Designing a minibinder for a bAvd-like protein

The surface our binder covers is largely helical, with leucines and isoleucines lying among aromatic and charged side chains. It belongs to a bAvd-like domain-containing protein from Chroococcales, and the sequence here may be just one domain.

The target: MLGNLIIKELYNLLDQLITAQYAKNKLSYLEPLNGRLQVMRYQTRLLFDFGLVSQKRYQYASQLINEIGRELGGWIKSQQGKKGQK

The starting binder, 81 residues long: EISLKSLTELIINFVEEVAEAIEEEDDEEALDEIEEEAEEAAKKIAKKAKDGRLVRILLKPLIYFISIGVELKKKEIKANN

Modelled complex:
């Protein structure tokens, strides 16, 4: 059950990232995705807290989510840089 | 572009099919086969997406979370048996 929720969140993330690639206003699709990543971090932590995955598996899963977050953040900054500075 | 759209559609279909197969499967050996087939499909997608940065960044997490999903399903089967 909880594992299917995480896979579903990854599916939703992919769907929104693809939508953003073809959208005129990419930021409106990209900025909410930080919240989805936070949901995934929480769900991954619950797997560890419930004893469903080892500490090593939890740490690597968290690392992968952080890598996605860094790429998303870079994409968001790239879109913001086209319209202004920050 | 058009090529990236086709590749991302392949990934979405792949993830949806794998998630459904894991959820419906009650046999641990069949779950291992699902995971192996998913890894092979992901590698084929990675070859096609050499120029797709988004695909390459997301492929490793997809494979890893599929393995977690299979592990969790196996534990669920054992708890019910």
């Amino acid at each position: 059950m909880l594992g299917n929720l995480i896979i579903k969140e990854l599916y939703n993330l992919l769907d929104q990232l693809i939508t953003a690639q073809y959208a005129k206003n990419k930021l409106s699709y990209l900025e909410p995705l930080n919240g989805r990543l936070q949901v995934m971090r929480y769900q991954t932590r619950l797997l560890f807290d419930f004893g469903l995955v080892s500490q090593k598996r939890y740490q690597y899963a968290s690392q992968l989510i952080n890598e996605i977050g860094r790429e998303l953040g870079g994409w968001i900054k790239s879109q913001q840089g086209k319209k202004g500075q920050k | 572009e058009i090529s990236l759209k086709s590749l991302t559609e392949l990934i979405i279909n792949f993830v949806e099919e794998v998630a459904e197969a894991i959820e419906e499967e009650d046999d641990e050996e069949a779950l291992d086969e699902i995971e192996e087939e998913a890894e092979e499909a992901a590698k084929k997608i990675a070859k096609k997406a050499k120029d797709g940065r988004l695909v390459r960044i997301l492929l490793k997490p997809l494979i890893y979370f599929i393995s977690i999903g299979v592990e969790l399903k196996k534990k669920e089967i054992k708890a019910n048996n």

Every structure and binding outcome here comes from prediction, with nothing measured. Each mutant is built on the best design so far, the current lead, and compared with it.

1. Suppose we claim that E16Q, I22R and E23D together would impair predicted recognition of the target. True? True, and the mutant has no reliable pose. Binder positions 16 and 22 had no steady target contact, and 23 only grazed target N4, so the contacts do not explain the loss.

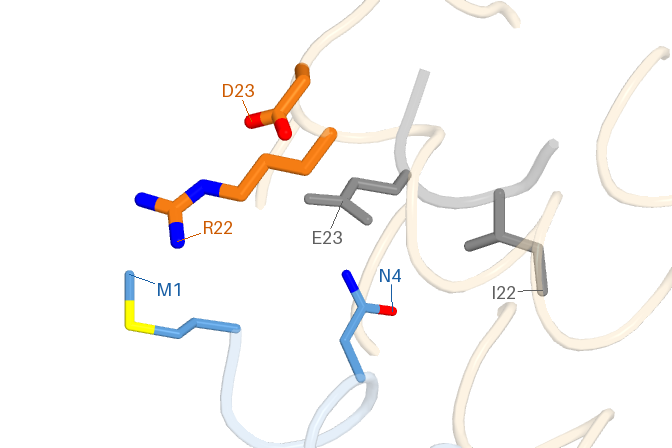
I22R and E23D, overlaid on the earlier design's pose near target M1 and N4, with old side chains gray, new ones orange and target residues blue. In every panel, a dashed line is a polar contact in that particular model; the description keeps to bonds found in a majority of the models.

2. Is P61F expected to outperform the current lead at binding? Yes, and it becomes the lead. In the binder's third helix, proline touched target L64 and I68; phenylalanine reaches L10, L13, L17, L37 and M40 as well as I68. A large ring plausibly fills this hydrophobic pocket better. The pose also shifts: binder E35 gains a salt bridge to target R57, while binder Y64 loses its hydrogen bonds there.

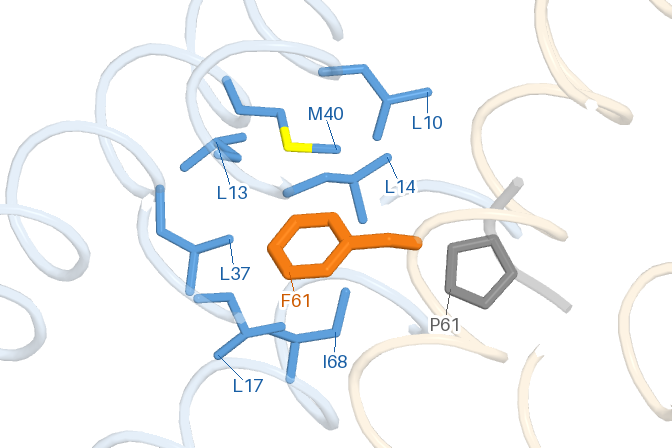
P61F among target L10, L13, L17, L37, M40 and I68.

3. Is the R53Y mutant predicted to be the better binder? Yes, and we keep it. Arginine, early in the third helix, lay against target W75. Tyrosine covers E71, G74 and W75 and hydrogen-bonds to the G74 backbone. Glycine leaves a helix surface exposed, which probably suits a flat ring.

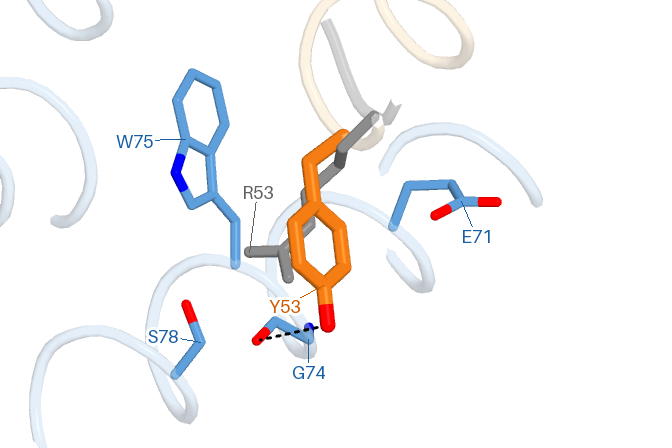
R53Y beside target E71, G74, W75 and S78.

4. Would K60Y impair predicted recognition? No, recognition holds steady, and the lead stays. The lysine lay along target L64, E67 and I68. Tyrosine keeps E67 and I68, while binder Y64 picks up L64, so the same surface seems to be covered either way.

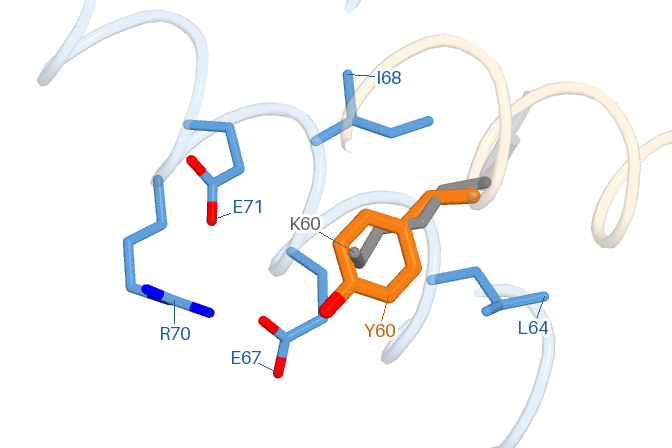
K60Y near target L64, E67 and I68.

5. Does F61H outperform the current lead in predicted binding? No, it falls far behind, with no dependable pose. Histidine keeps a ring but is smaller and more polar than phenylalanine, and burying its nitrogens among the target's leucines is likely to be costly.

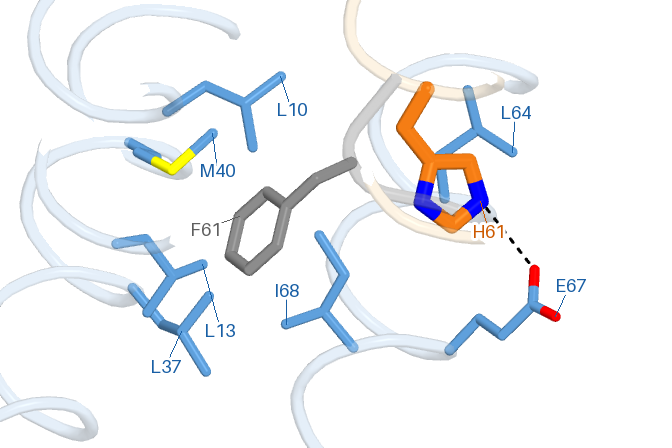
F61H with target L10, L13, L37, M40 and I68.

6. Do E16F, D51E and I57L give a better predicted binder? No, a far worse one. Binder F16 picks up target I7, and L57 keeps the isoleucine's contacts while adding target I68. In the binder's loop, however, E51 loses the aspartate's backbone hydrogen bond to target Q21 and its contact with W75. That loss may matter, though no substitution is tested alone.

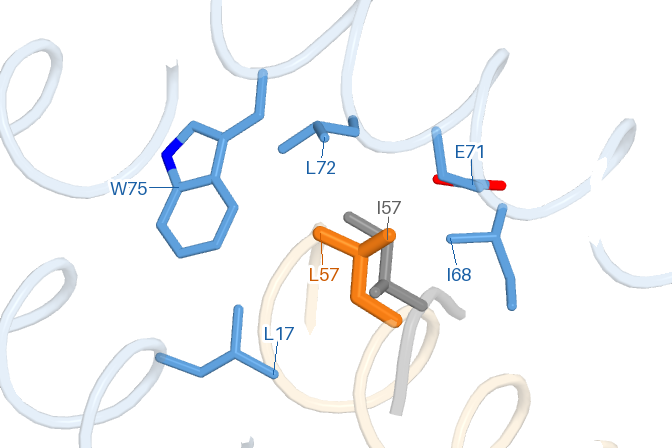
I57L among target L17, I68, E71, L72 and W75.

7. Should we expect L4K, S6E and F61A to impair recognition? Yes, severely. Binder position 4 trades target I18 and Y22 for T19, and position 6 stays out of contact. Alanine at 61 reaches only target L10 and L64, the pose shifts, and binder Y53 leaves target G74 and W75. The emptied pocket is a likely culprit, but the three changes are not separated.

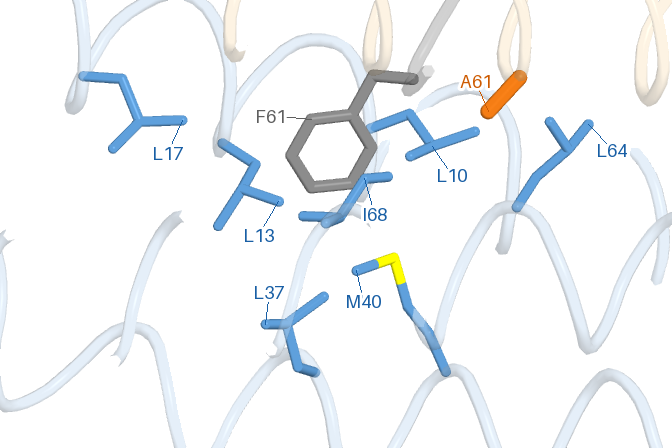
F61A with target L10, L13, L17, M40, L64 and I68.

8. Is a mutant with T8F, A49D and F65W expected to outperform the current lead? No, it underperforms badly. Binder F8 gains target L14 and I18, D49 loses a faint touch on Q21, and position 65 moves from L10 to I6 and E9. Meanwhile binder L4, I11 and F61 each lose hydrophobic packing, so the added bulk may disturb its neighbours.

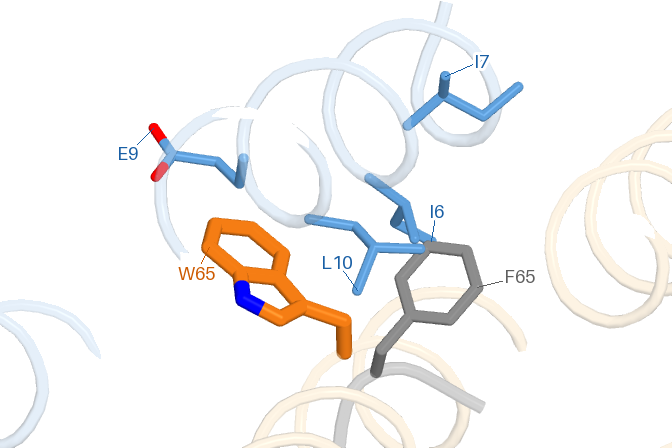
F65W near target I6, I7, E9 and L10.

9. Is the mutant with R56Q, K60R and K74L predicted to bind better? No, far worse, and no pose can be trusted. Binder K60 lay along target L64, E67 and I68, and K74 sat near the like charge of target R57. Glutamine at 56 cannot keep the arginine's salt bridge to target E71, which is a possible cause, though not an isolated one.

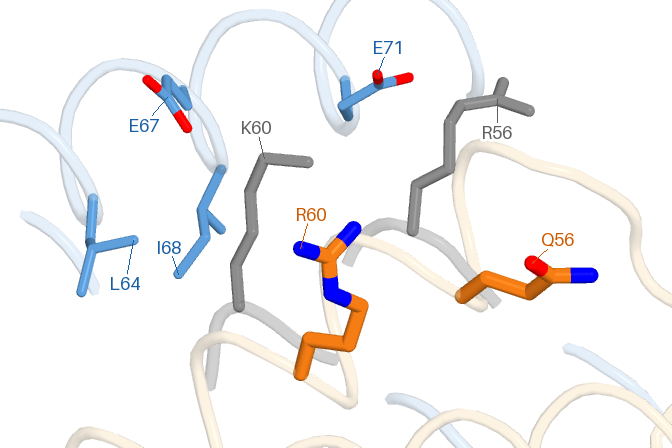
R56Q and K60R, overlaid on the earlier design's pose near target L64, E67, I68 and E71.

10. Someone says that L4K, I12V and K60Y would impair predicted recognition. True? Not true; it improves, and all three enter the lead. In the first helix, binder K4 gives up target I18, keeps Y22 and hydrogen-bonds to T19, while V12 still touches Y11. Binder Y60 lies on target E67 and I68 as it did when tried alone. Since it was neutral then, the gain probably needs at least one of the other two.

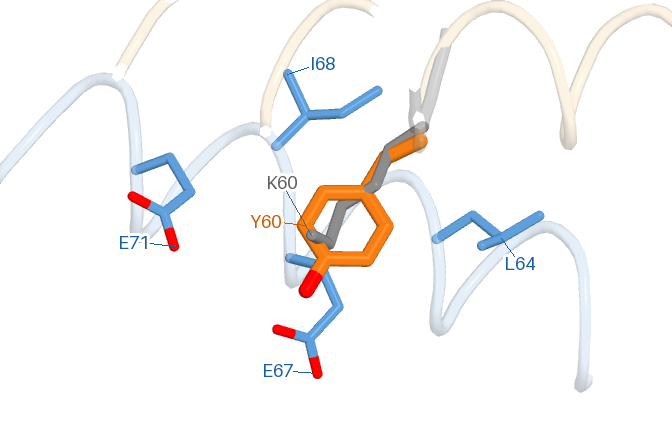
K60Y alongside target L64, E67, I68 and E71.

11. Does L54A outperform the current lead in the prediction? No, they perform alike, and leucine stays. It touched target L17, Q21 and W75, whereas alanine keeps only W75. Binder L58 now reaches L17, which may compensate.

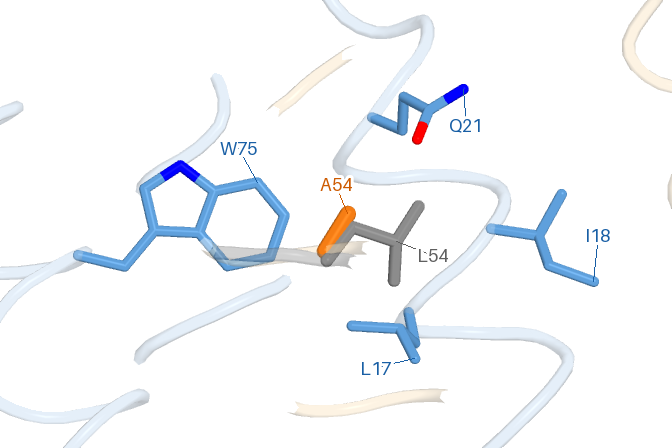
L54A near target L17, I18, Q21 and W75.

12. Is Y53R predicted to be the better binder? No, it is worse. Arginine keeps target W75 and hydrogen-bonds to S78, but gives up the tyrosine's packing on E71 and G74. Binder K50 and D51 also lose their backbone hydrogen bonds to target Q21, although A49 gains one. This reversal supports the idea that the ring suits this patch.

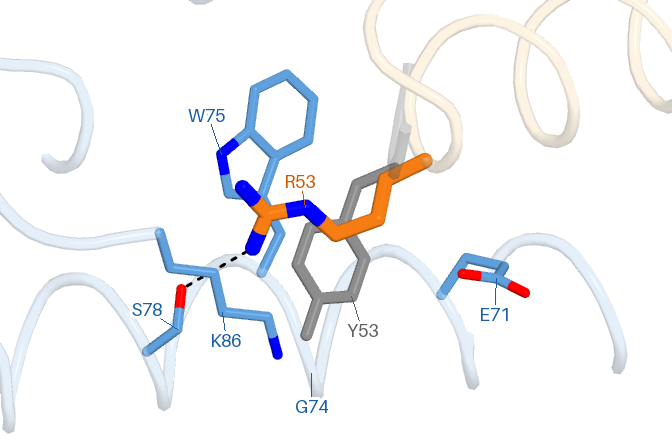
Y53R beside target E71, G74, W75 and S78.

13. Would T8M, Y53L and F61M be expected to impair recognition? Yes, greatly. Binder M8 gains target L14, D15 and I18, and M61 stays in the pocket, trading M40 for L17. Binder L53 keeps only W75, and the loop's hydrogen bonds to target Q21 disappear. Flexible hydrophobic chains may be poor substitutes for the two rings, but we cannot apportion the blame.

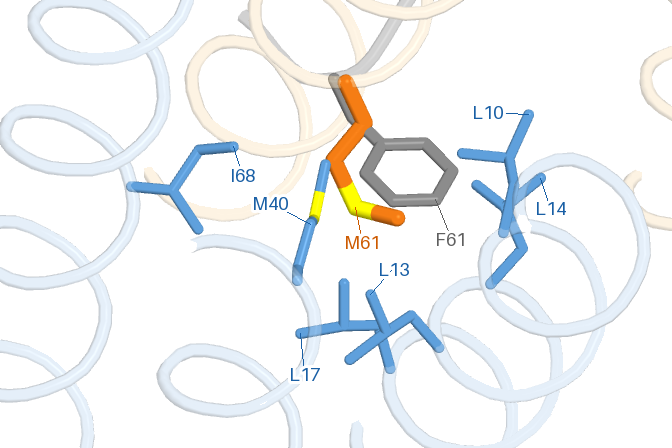
F61M among target L10, L13, L14, L17, M40 and I68.

14. With Y53S, R56H and K75S, is the mutant expected to outperform the current lead? No, it underperforms. Binder S53 retains only target W75, and H56 replaces the salt bridge to target E71 with a hydrogen bond. Binder S75 loses target V53 but hydrogen-bonds to the L52 backbone. The loss fits a preference for tyrosine at 53 without proving it.

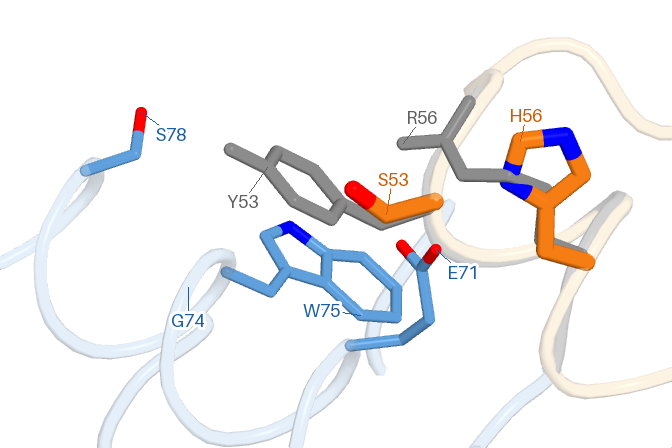
Y53S and R56H near target E71, G74, W75 and S78.

15. Is K75Q predicted to bind better? No, it is comparable, so the lead stands. At the far end of the third helix, lysine touched L52 and V53 in a target loop. Glutamine keeps only L52, suggesting that the charge adds little.

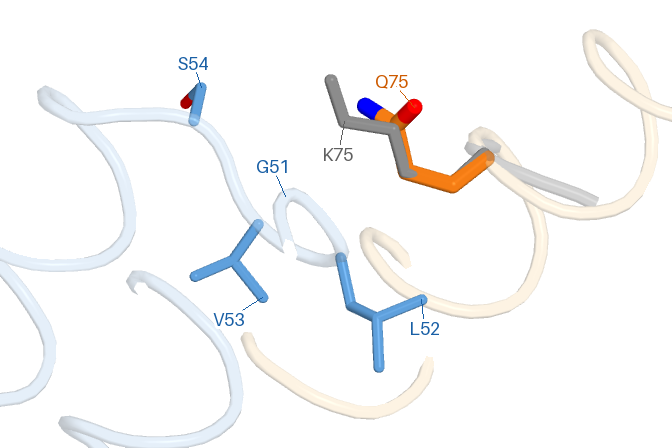
K75Q by target G51, L52, V53 and S54.

16. Would K75A impair predicted recognition? No, it stays steady, and the lead is unchanged. Alanine loses target V53 and hardly reaches L52, so this edge of the interface appears to contribute little.

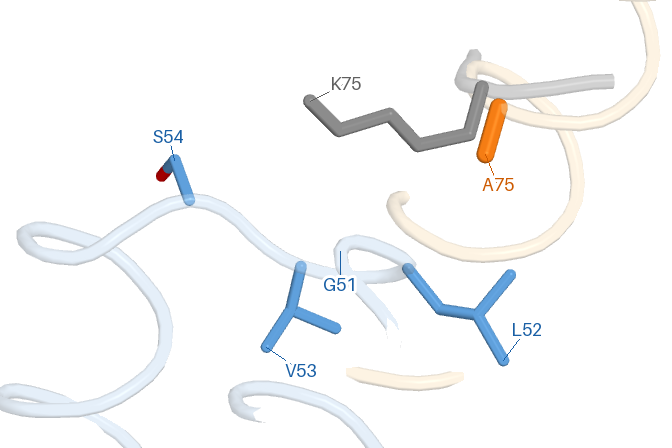
K75A next to target G51, L52, V53 and S54.

17. Are K50S, I57A and K75Q together expected to outperform the current lead? Yes, and all three are carried forward. Binder S50 keeps the backbone hydrogen bond to target Q21, and Q75, neutral alone, still touches L52. Position 57 gives up its packing on target L17, E71, L72 and W75 for only faint contacts. Binder L7 gains target Y22 and binder Y60 gains E71, but F61 loses M40 and I68. The contacts offer no clear reason for the gain.

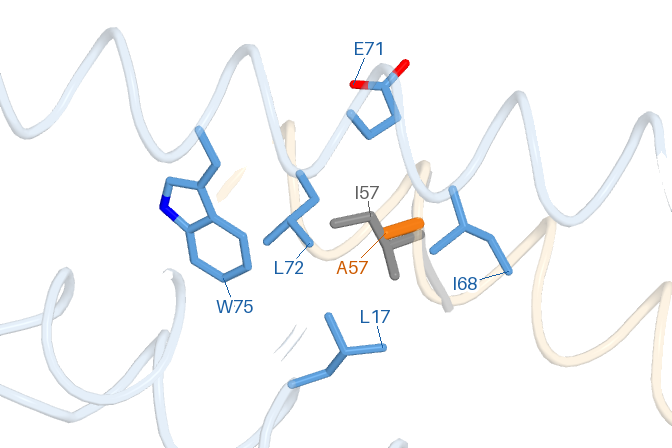
I57A with target L17, I68, E71, L72 and W75.

18. Is Y64S the better binder by prediction? No, it is far worse. The binder's tyrosine lay against target L10, M40, A61, L64 and I65 and hydrogen-bonded to T44; serine reaches only L64. The ring apparently fills a hydrophobic hollow while placing its hydroxyl by a polar partner, and serine is too short for either job.

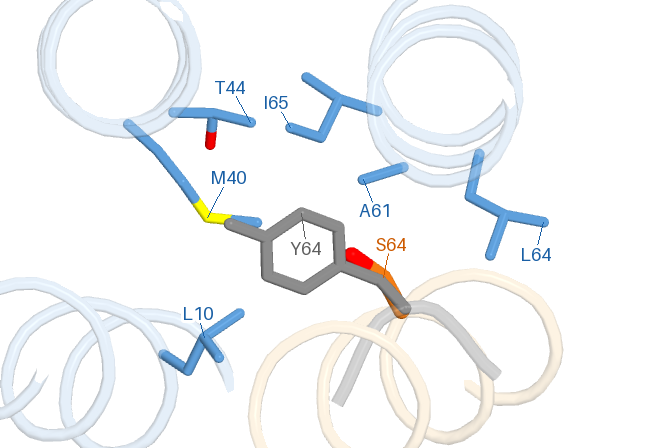
Y64S among target L10, M40, T44, A61, L64 and I65.

19. Should I68V impair predicted recognition? No, it stays about level, and isoleucine remains. Valine, one carbon smaller, only brushes target L47 and A61, where isoleucine sat snugly. A little slack seems tolerable here.

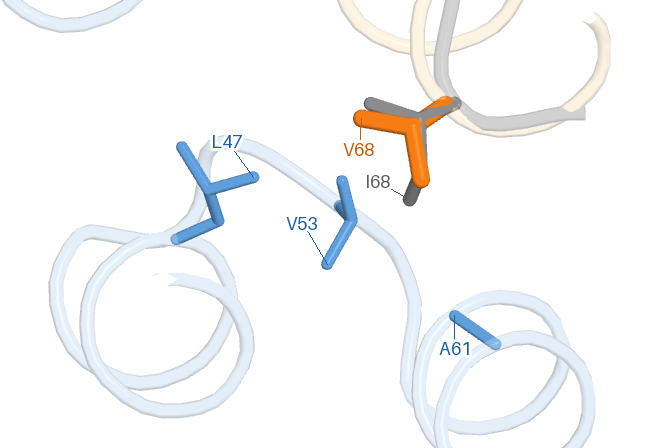
I68V near target L47, V53 and A61.

The best design overall is the mutant from step 17, carrying L4K, I12V, K50S, R53Y, I57A, K60Y, P61F and K75Q. It is predicted to bind far better than the start, with a confidently modelled interface.

Its sequence: EISKKSLTELIVNFVEEVAEAIEEEDDEEALDEIEEEAEEAAKKIAKKASDGYLVRALLYFLIYFISIGVELKKQEIKANN

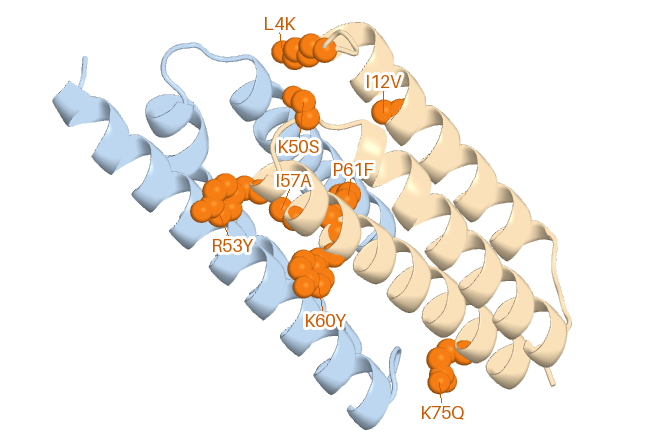
The final complex, with the target pale blue, the binder pale orange and side chains that differ from the start as orange spheres.

So what does this target want? The predictions favor three aromatic side chains on the binder's third helix, each supported by single substitutions. Phenylalanine at 61 sits against target L10, L13 and L14. Tyrosine at 64 fills the hollow by target M40, A61 and I65 and hydrogen-bonds to T44. Tyrosine at 53 lies across target G74 and W75.

Around these, the favored design keeps polar contacts whose individual worth is less certain: binder R56 with target E71, binder E35 and E71 with target R57, binder K4 with target T19, and the loop at 50 and 51 with target Q21. Binder positions 54, 68 and 75 tolerate smaller side chains, and 60 accepts lysine or tyrosine.

The predictions argue against histidine at 61, serine at 64 and arginine at 53, and more tentatively against other replacements for those rings or extra bulk at 8 and 65.